Side-chain substitutions in a minibinder against a VRR-NUC domain-containing protein

A phenylalanine on a strand of the target, a VRR-NUC domain-containing protein, marks the site, together with a neighbouring tyrosine and tryptophan. Around this aromatic patch, loops and short helices offer backbone groups for hydrogen bonding. The binder is a 91-residue miniprotein of helices and strands.

Target sequence: MVKKIDHKKQGKLNKARGARFEIKVRKDLEEKSWIVAKWMNNLDLEIKKLIQAKHKFQGIGRPMAIGTGFPDFICFKYNVDLTSTNLNCKVYEVIGVEVKSTGYLSKEEKEKCVWYLENKIFSQILIAFKSKERGKIEYKEFEYHSQAKEAGV

Starting binder sequence: MSEEEREFRRLLEEALRKLRERREEVRRRLGFDDDEDEDGASQKRQYIFEDDGVEFRVNYFKGVGILAIRVKKNDRWLGTARVEADEVLAR

Structure prediction before any mutation:
């Protein structure tokens, strides 16, 4: 049986799959009892400052669109080791999560992740990607070797 | 636990104590009681203070009810912690 491929239909299906994957990732994180919010900032690498994602007007009668932040999510995971009665509050670990179906970050995105980690905006950054096992999400930690190696002798 | 982690925990305890002492000023500066609805998290609600050469940066993420606390000493960020805003700022 020969399938006829419509390239426009295939592109639309791929975009729809990407949107569903991001929703699945958010639900998976929330099922793990993490507090999840959309990260509304991006890093301008030229000036090394966070810039706010901007609302974009999309026409009369349409909701405002928000420009994309990077990473996609900020997540809060309860940190039992930091939580103690001496603090009289719950303490959470802060994690950035970027959704990439392939698991690949661009050079620019890697540079942003380094800056986020060095500045302690996030303590950890995860990349959520599609597992080879159908319907499963895998997470890998963005690993960065500190500047100590560059200064070392 | 490393010495840096112990120092961060000690400074975090100090930060929380000072935020509670200054509760009304911090609530006002962060807009804790305003009517603004927020979708997602941004860094526009910020309170910064310094004590004994240590800089504390507090960001309030109103949409999720979280305070983010970062501690900087000797030009180095020692760490970050997130706490529920109500546990620190509620009256």
């Amino acid at each position: 049986m020969v399938k006829k491929i419509d390239h426009k239909k295939q592109g639309k299906l791929n975009k729809a799959r990407g949107a569903r994957f991001e929703i699945k990732v958010r639900k998976d994180l929330e099922e793990k009892s993490w507090i999840v919010a959309k990260w509304m900032n991006n890093l301008d690498l030229e000036i090394k400052k966070l810039i706010q994602a901007k609302h974009k007007f999309q026409g009369i009668g349409r909701p405002m669109a928000i420009g994309t932040g990077f990473p996609d999510f900020i997540c809060f995971k309860y940190n039992v080791d930091l939580t103690s009665t001496n603090l009289n509050c719950k303490v959470y670990e802060v994690i950035g999560v970027e959704v990439k179906s392939t698991g690949y970050l661009s050079k620019e995105e890697k540079e942003k992740c380094v800056w986020y980690l060095e500045n302690k905006i996030f303590s950890q950054i995860l990349i959520a990607f599609k597992s080879k096992e159908r319907g499963k999400i895998e997470y890998k930690e963005f690993e960065y070797h500190s500047q100590a190696k560059e200064a070392g002798v | 636990m490393s010495e840096e982690e112990r120092e961060f925990r000690r400074l975090l305890e100090e930060a929380l104590r000072k935020l509670r002492e200054r509760r009304e000023e911090v609530r006002r500066r962060l807009g804790f009681d305003d009517d603004e609805d927020e979708d997602g998290a941004s860094q526009k609600r910020q309170y910064i203070f310094e004590d004994d050469g240590v800089e504390f940066r507090v960001n309030y993420f109103k949409g999720v009810g979280i305070l983010a606390i970062r501690v900087k000493k000797n030009d180095r960020w020692l760490g970050t912690a997130r706490v529920e805003a109500d546990e620190v700022l509620a009256r």

Every structure and binding outcome here comes from computation, not measurement. Each trial makes a substitution in the parent sequence, meaning the best binder so far, and is judged against it.

Trial 1. Trp77Arg would impair recognition of the target. True?

Prediction: True, recognition would be impaired. Trp77, on the binder's fourth strand, rests against target Asn119 and Lys120, whereas the arginine variant cannot be placed reliably on the target. A broad ring probably suits the lysine's hydrocarbon stem better than another positive charge does.

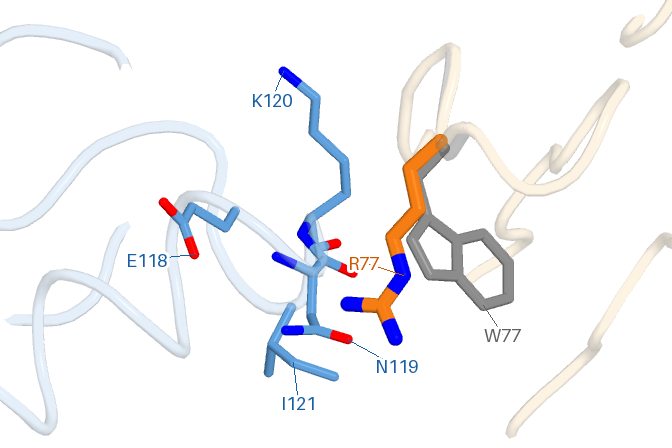
Trp77Arg laid onto the parent pose, with the old side chain gray, the new one orange and target Glu118, Asn119, Lys120 and Ile121 blue. Throughout, dashed lines are the polar contacts of just the one model drawn; the text follows the consensus of the predictions, so the two can differ.

Trial 2. True or false: Glu87Lys strengthens binding to the target.

Prediction: False; modelled binding gets weaker. Glu87, in the binder's second helix, touches target Cys89 and hydrogen-bonds to the backbone of target Lys90. Lysine reverses the charge and cannot accept a hydrogen bond, which may be why no dependable complex emerges.

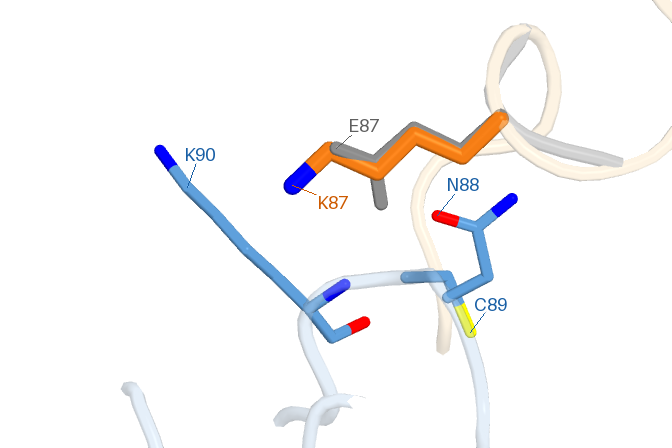
Glu87Lys laid onto the parent pose beside target Asn88, Cys89 and Lys90.

Trial 3. Rank Glu87Leu against the parent sequence: which binds more strongly?

Prediction: The parent is expected to bind more strongly. Leucine could in principle cover target Cys89, but it offers the Lys90 backbone no polar partner, and the variant's placement is uncertain. Hydrophobic bulk seems a poor replacement for the carboxylate.

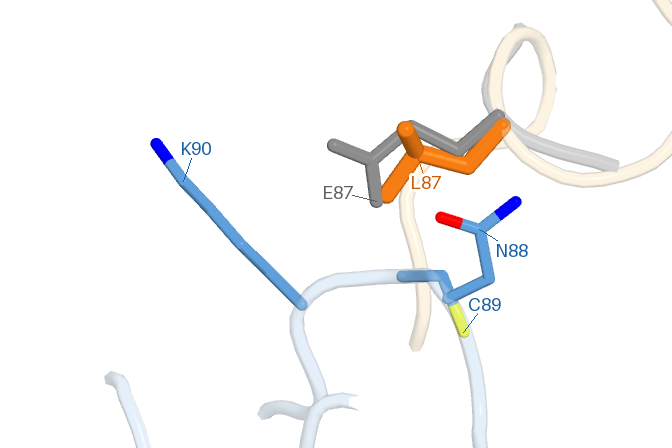
Glu87Leu overlaid on the parent pose near target Asn88, Cys89 and Lys90.

Trial 4. Does the Arg20Glu variant gain or lose affinity for the target?

Prediction: It loses computed affinity. From the binder's first helix, Arg20 hydrogen-bonds to the backbone of target Leu87 and Asn88. With glutamate, no clear binding mode appears. An acid facing backbone carbonyls is plausibly unfavourable.

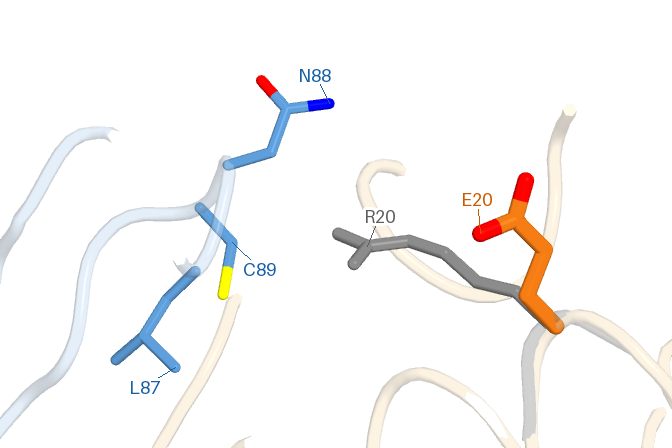
Arg20Glu laid onto the parent pose beside target Leu87, Asn88 and Cys89.

Trial 5. Which direction does binding move with Arg20Lys?

Prediction: Downward, in the model. Lysine keeps the charge, yet this variant also lacks a trustworthy pose. In this parent, at least, arginine's longer reach and forked tip may help it bridge the backbone of target Leu87 and Asn88.

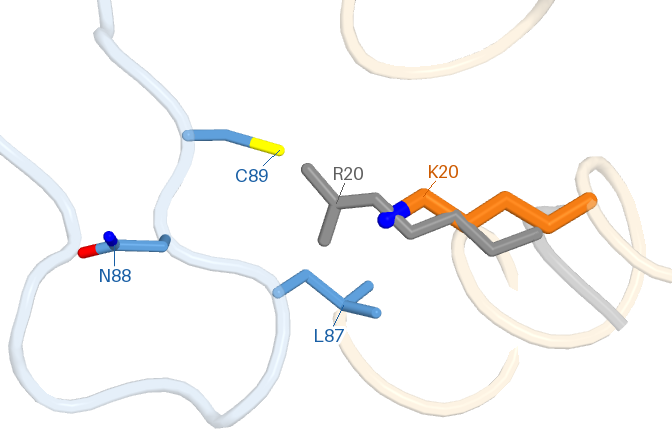
Arg20Lys with target Leu87, Asn88 and Cys89.

Trial 6. Phe61Ser would impair recognition of the target. True?

Prediction: True, poorer recognition is expected. Phe61, on the binder's second strand, nestles against target Trp39, Ile74 and Phe76. The serine variant finds no convincing fit, probably because a small polar group leaves this hydrophobic patch uncovered.

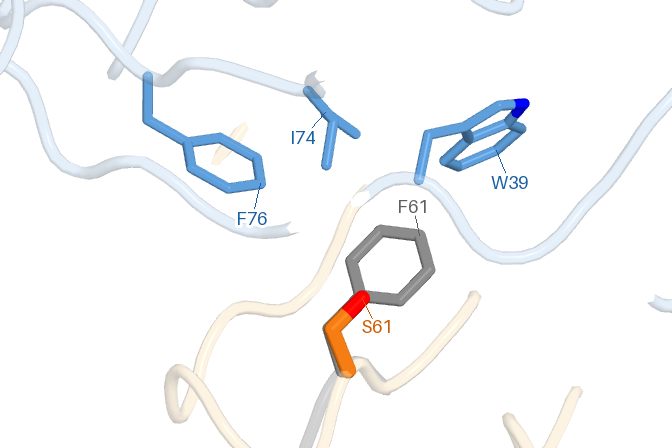
Phe61Ser overlaid on the parent pose against target Trp39, Ile74 and Phe76.

Trial 7. True or false: Trp77Asn strengthens binding to the target.

Prediction: False; predicted binding weakens. Asparagine has little surface to lay along target Asn119 and Lys120, and the complex becomes uncertain. Since a neutral replacement fares poorly too, loss of the ring is a likelier common cause than arginine's charge.

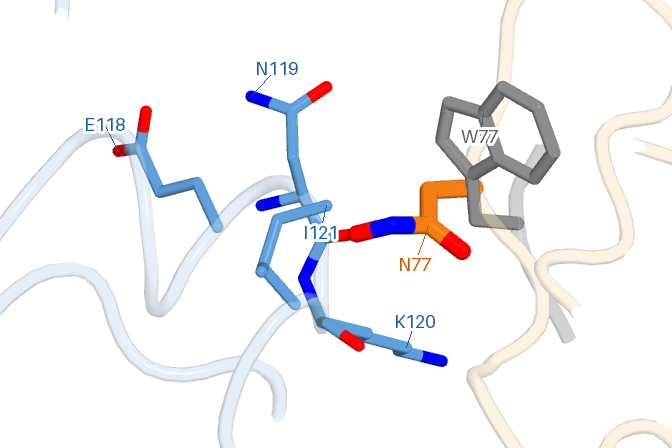
Trp77Asn with target Glu118, Asn119, Lys120 and Ile121.

Trial 8. Rank Glu87Gly against the parent sequence: which binds more strongly?

Prediction: The parent comes out stronger in the model. Glycine removes the side chain that meets target Cys89 and Lys90 and may also loosen the binder's helix. No reliable pose is available to separate these effects.

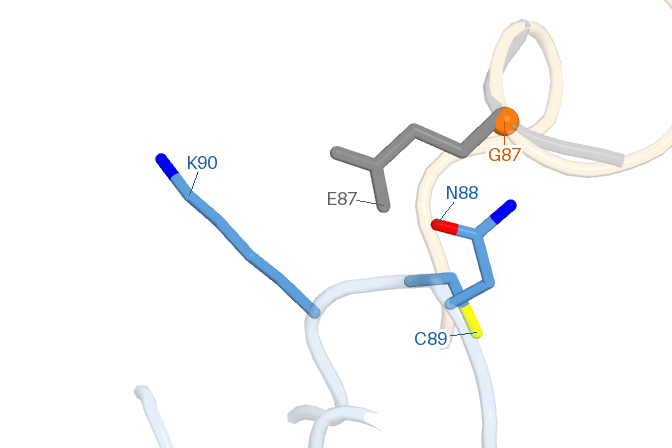
Glu87Gly laid onto the parent pose near target Asn88, Cys89 and Lys90.

Trial 9. Does the Ile66Glu variant gain or lose affinity for the target?

Prediction: It is expected to lose affinity. Ile66, on the binder's third strand, lies against target Phe76 and Tyr92. The glutamate variant does not dock convincingly, consistent with the cost of burying a charge against aromatic rings. The starting binder remains the parent sequence.

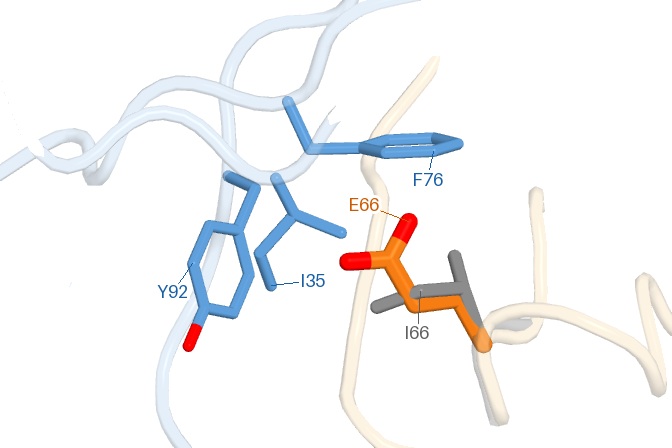
Ile66Glu overlaid on the parent pose beside target Ile35, Phe76 and Tyr92.

Trial 10. Which direction does binding move with Ile66Met?

Prediction: Upward, by a large computed margin. Methionine meets the same target residues, Phe76 and Tyr92, while binder Gln43 loses touch with target Trp39 and binder Val64 with target Ile35. A flexible, unbranched chain may fit the rings better in this parent, but the contacts do not explain so large a gain. Ile66Met is carried forward.

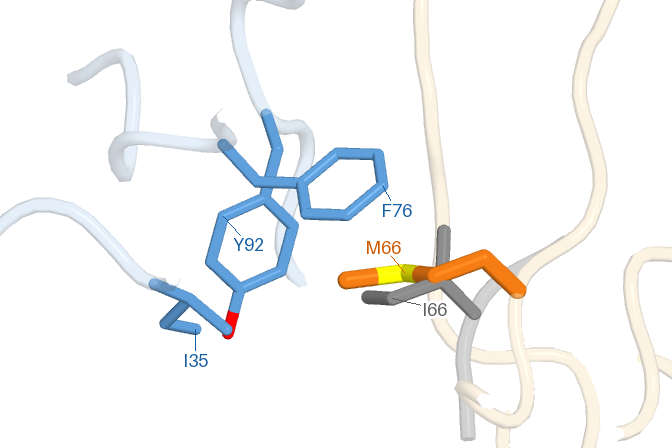
Ile66Met with target Ile35, Phe76 and Tyr92.

Trial 11. Leu16Ile would impair recognition of the target. True?

Prediction: Not true; modelled recognition improves. In the binder's first helix, Leu16 touches target Leu87 and Cys89, and isoleucine here keeps only Leu87. However, binder Phe8 now reaches target Leu82, and binder Leu12 reaches target Val91, suggesting that the altered branching lets the helix settle differently. Leu16Ile joins Ile66Met in the parent sequence.

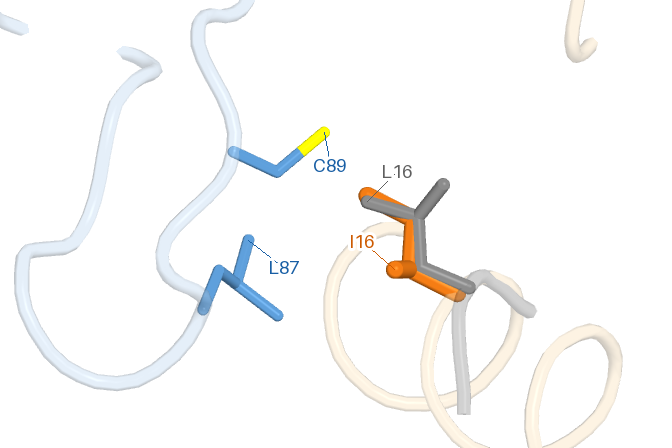
Leu16Ile beside target Leu87 and Cys89.

Trial 12. True or false: Glu87Met strengthens binding to the target.

Prediction: False; computed binding gets much weaker. Methionine leans on target Cys89 and Lys90 but makes no hydrogen bond to the Lys90 backbone, and binder Phe8 parts from target Leu82. Every replacement tried here fares worse, which points to a preference for the carboxylate, though not necessarily for that one bond.

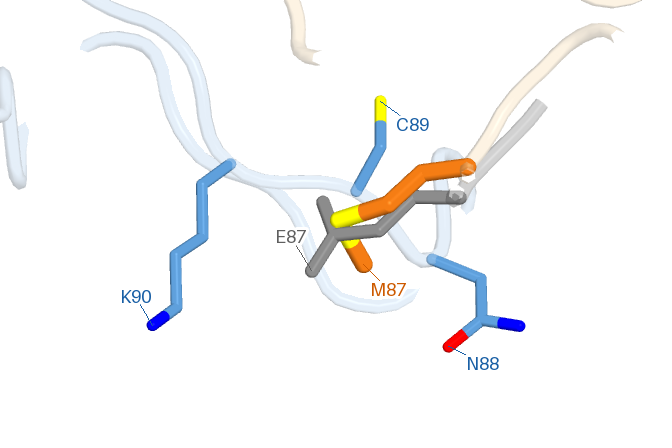
Glu87Met with target Asn88, Cys89 and Lys90.

Trial 13. Rank Arg70Leu against the parent sequence: which binds more strongly?

Prediction: The parent, by a wide predicted margin. Arg70, on the binder's third strand, hydrogen-bonds to the backbone of target Asn119 and lies along target Lys120 and Ile121. The leucine variant has no well-defined placement, presumably for want of both reach and a hydrogen-bond donor.

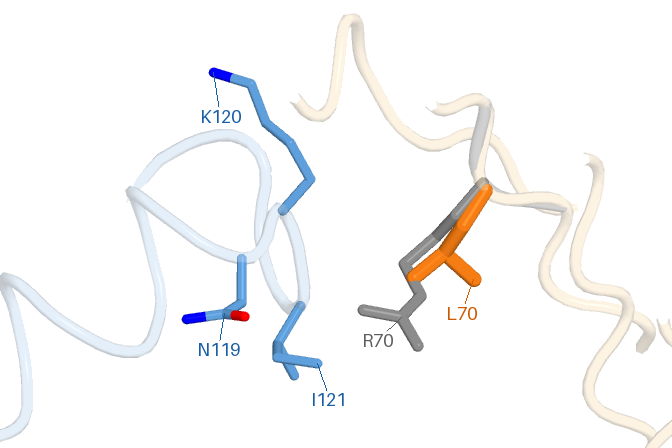
Arg70Leu laid onto the parent pose near target Asn119, Lys120 and Ile121.

Trial 14. Does the Glu4Lys variant gain or lose affinity for the target?

Prediction: Neither; modelled affinity is about the same. At this position early in the binder's first helix, neither residue keeps a lasting contact with the target. The pose does shift: binder Phe61 and Met66 gain target Ile121, and binder Val64 gains target Trp39. Meanwhile, binder Leu12 leaves target Val91, Met66 leaves target Tyr92, and binder Arg70 loses its bond to target Asn119. These changes may offset one another, and the substitution is not kept.

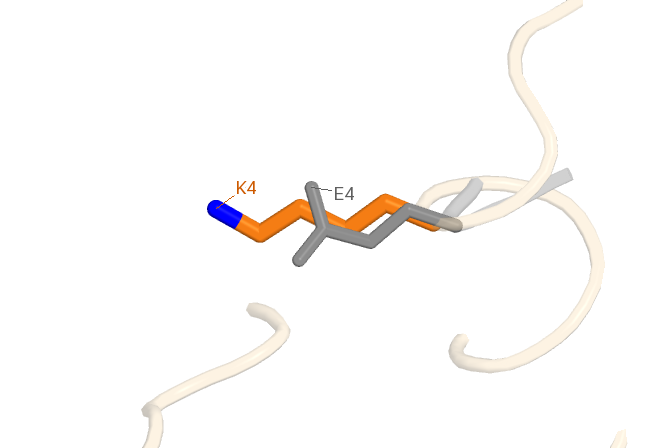
Glu4Lys with the parent laid onto the new pose and no target residue near enough to draw.

Trial 15. Which direction does binding move with Arg82Ala?

Prediction: Sharply upward, as computed. Arg82, on the binder's fourth strand, contacts target Phe76 and Val94 and pairs backbone to backbone with target Tyr92. Alanine gives up only Val94. Elsewhere, the backbone of binder Ala41 gains hydrogen bonds to target Asn41 and to the backbones of target Lys38 and Met40, the last two also seen in the starting binder.

Binder Phe8 and Leu12 lose their contacts with target Leu82 and Val91, and binder Glu87 loses its bond to target Lys90. Removing a long, charged chain from a hydrophobic surface may allow a closer fit that outweighs those losses. Arg82Ala is carried forward.

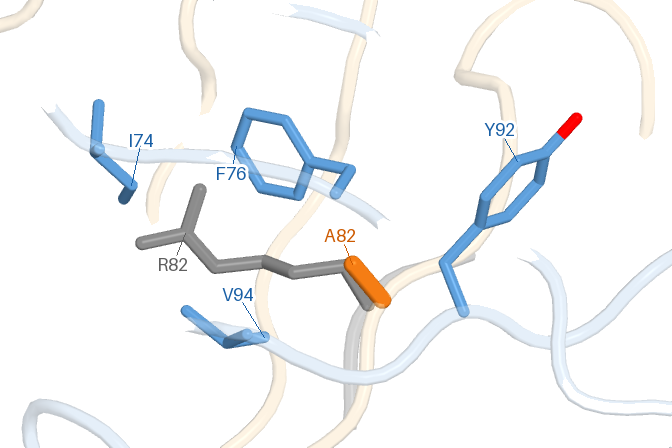
Arg82Ala with target Ile74, Phe76, Tyr92 and Val94.

Trial 16. Gly40Ser would impair recognition of the target. True?

Prediction: Not true; recognition is expected to stay steady. Gly40, in a binder loop, only grazes target Lys38 and Met40, while serine sits against both. The extra contact apparently adds little, and the parent sequence keeps glycine.

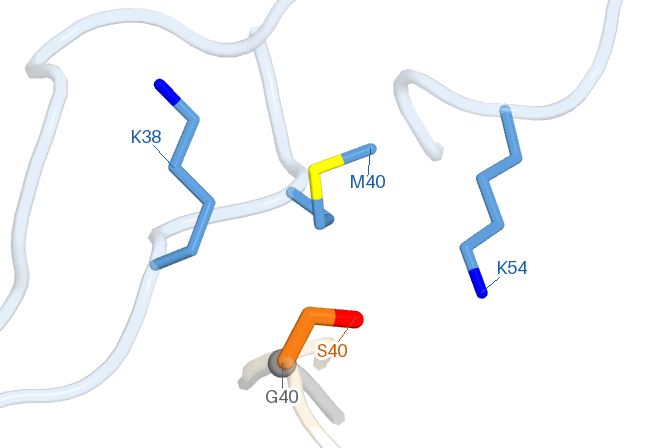
Gly40Ser beside target Lys38, Met40 and Lys54.

Trial 17. True or false: Arg20Val strengthens binding to the target.

Prediction: False; predicted binding is essentially unchanged. Valine gives up the hydrogen bond to the backbone of target Leu87 and makes no persistent contact, while binder Glu13 loses its bond to target Ser84. Arginine thus looks dispensable in this parent, although glutamate and lysine both set the starting binder back. The improved interface may depend less on it, or valine may simply be better tolerated. Arg20 stays.

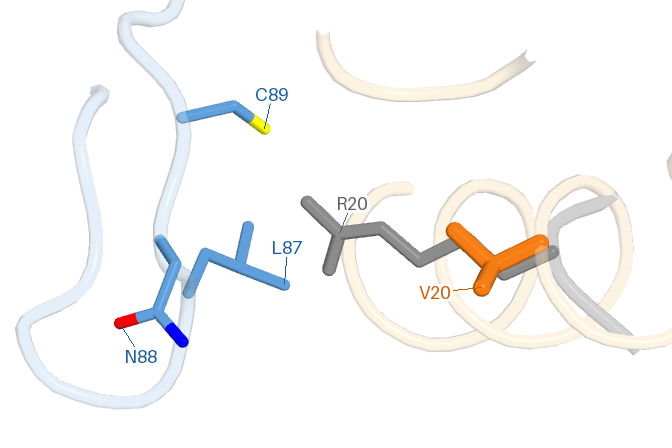
Arg20Val with target Leu87, Asn88 and Cys89.

Trial 18. Rank Met66Ile against the parent sequence: which binds more strongly?

Prediction: Neither; they look equivalent in the model. Methionine in this parent touches target Ile35, Phe76 and Tyr92. Isoleucine keeps the first two, and binder Glu87 regains its bond to the backbone of target Lys90. Methionine's earlier advantage seems to depend on context, fading once the binder has Ile16 and Ala82. Met66 is retained.

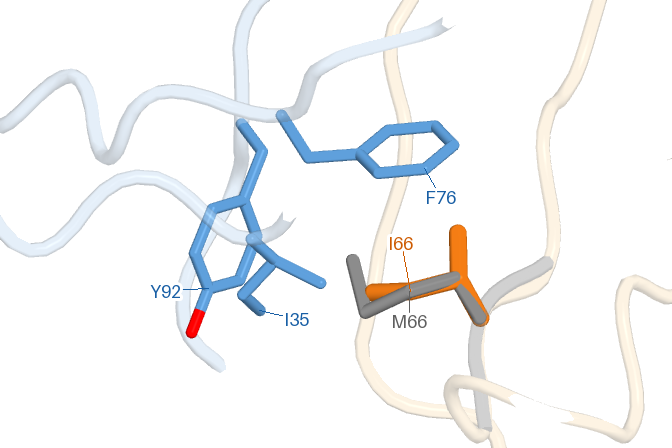
Met66Ile beside target Ile35, Phe76 and Tyr92.

The best design overall is Leu16Ile + Ile66Met + Arg82Ala, predicted to bind far better than the starting binder and to form a well-defined interface.

Final binder sequence: MSEEEREFRRLLEEAIRKLRERREEVRRRLGFDDDEDEDGASQKRQYIFEDDGVEFRVNYFKGVGMLAIRVKKNDRWLGTAAVEADEVLAR

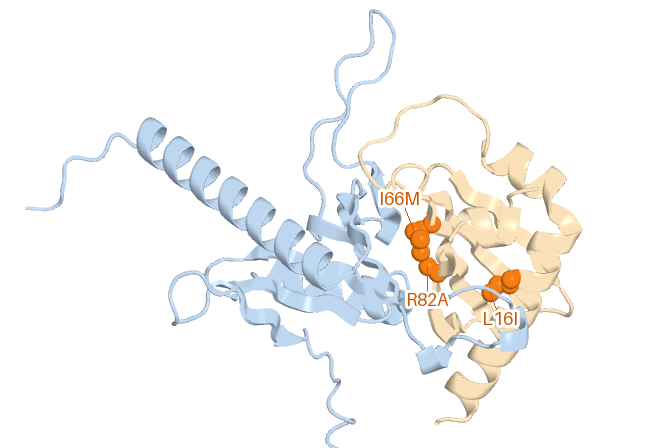
The whole final complex, with the target pale blue, the binder pale orange and the side chains that differ from the start as orange spheres.

The predictions favour a binder that covers the target's patch of Trp39, Ile74, Phe76 and Tyr92 with nonpolar groups: an aromatic ring at binder position 61, methionine or isoleucine at 66, and a small alanine at 82, whose backbone pairs with target Tyr92. Isoleucine is preferred to leucine at binder position 16, against target Leu87, and the loop around binder Ala41 adds backbone hydrogen bonds.

Around that core, they favour tryptophan at binder position 77 along target Lys120, arginine at 70 reaching the backbone of target Asn119, and glutamate at 87 beside target Cys89. Arginine is the safe choice at binder position 20, though valine is tolerated in the best design, and the substitutions tried at 4 and 40 make little predicted difference. The changes to avoid are polar or charged side chains on the hydrophobic patch, loss of the large rings at 61 and 77, and hydrophobic replacements for the charged residues at 70 and 87.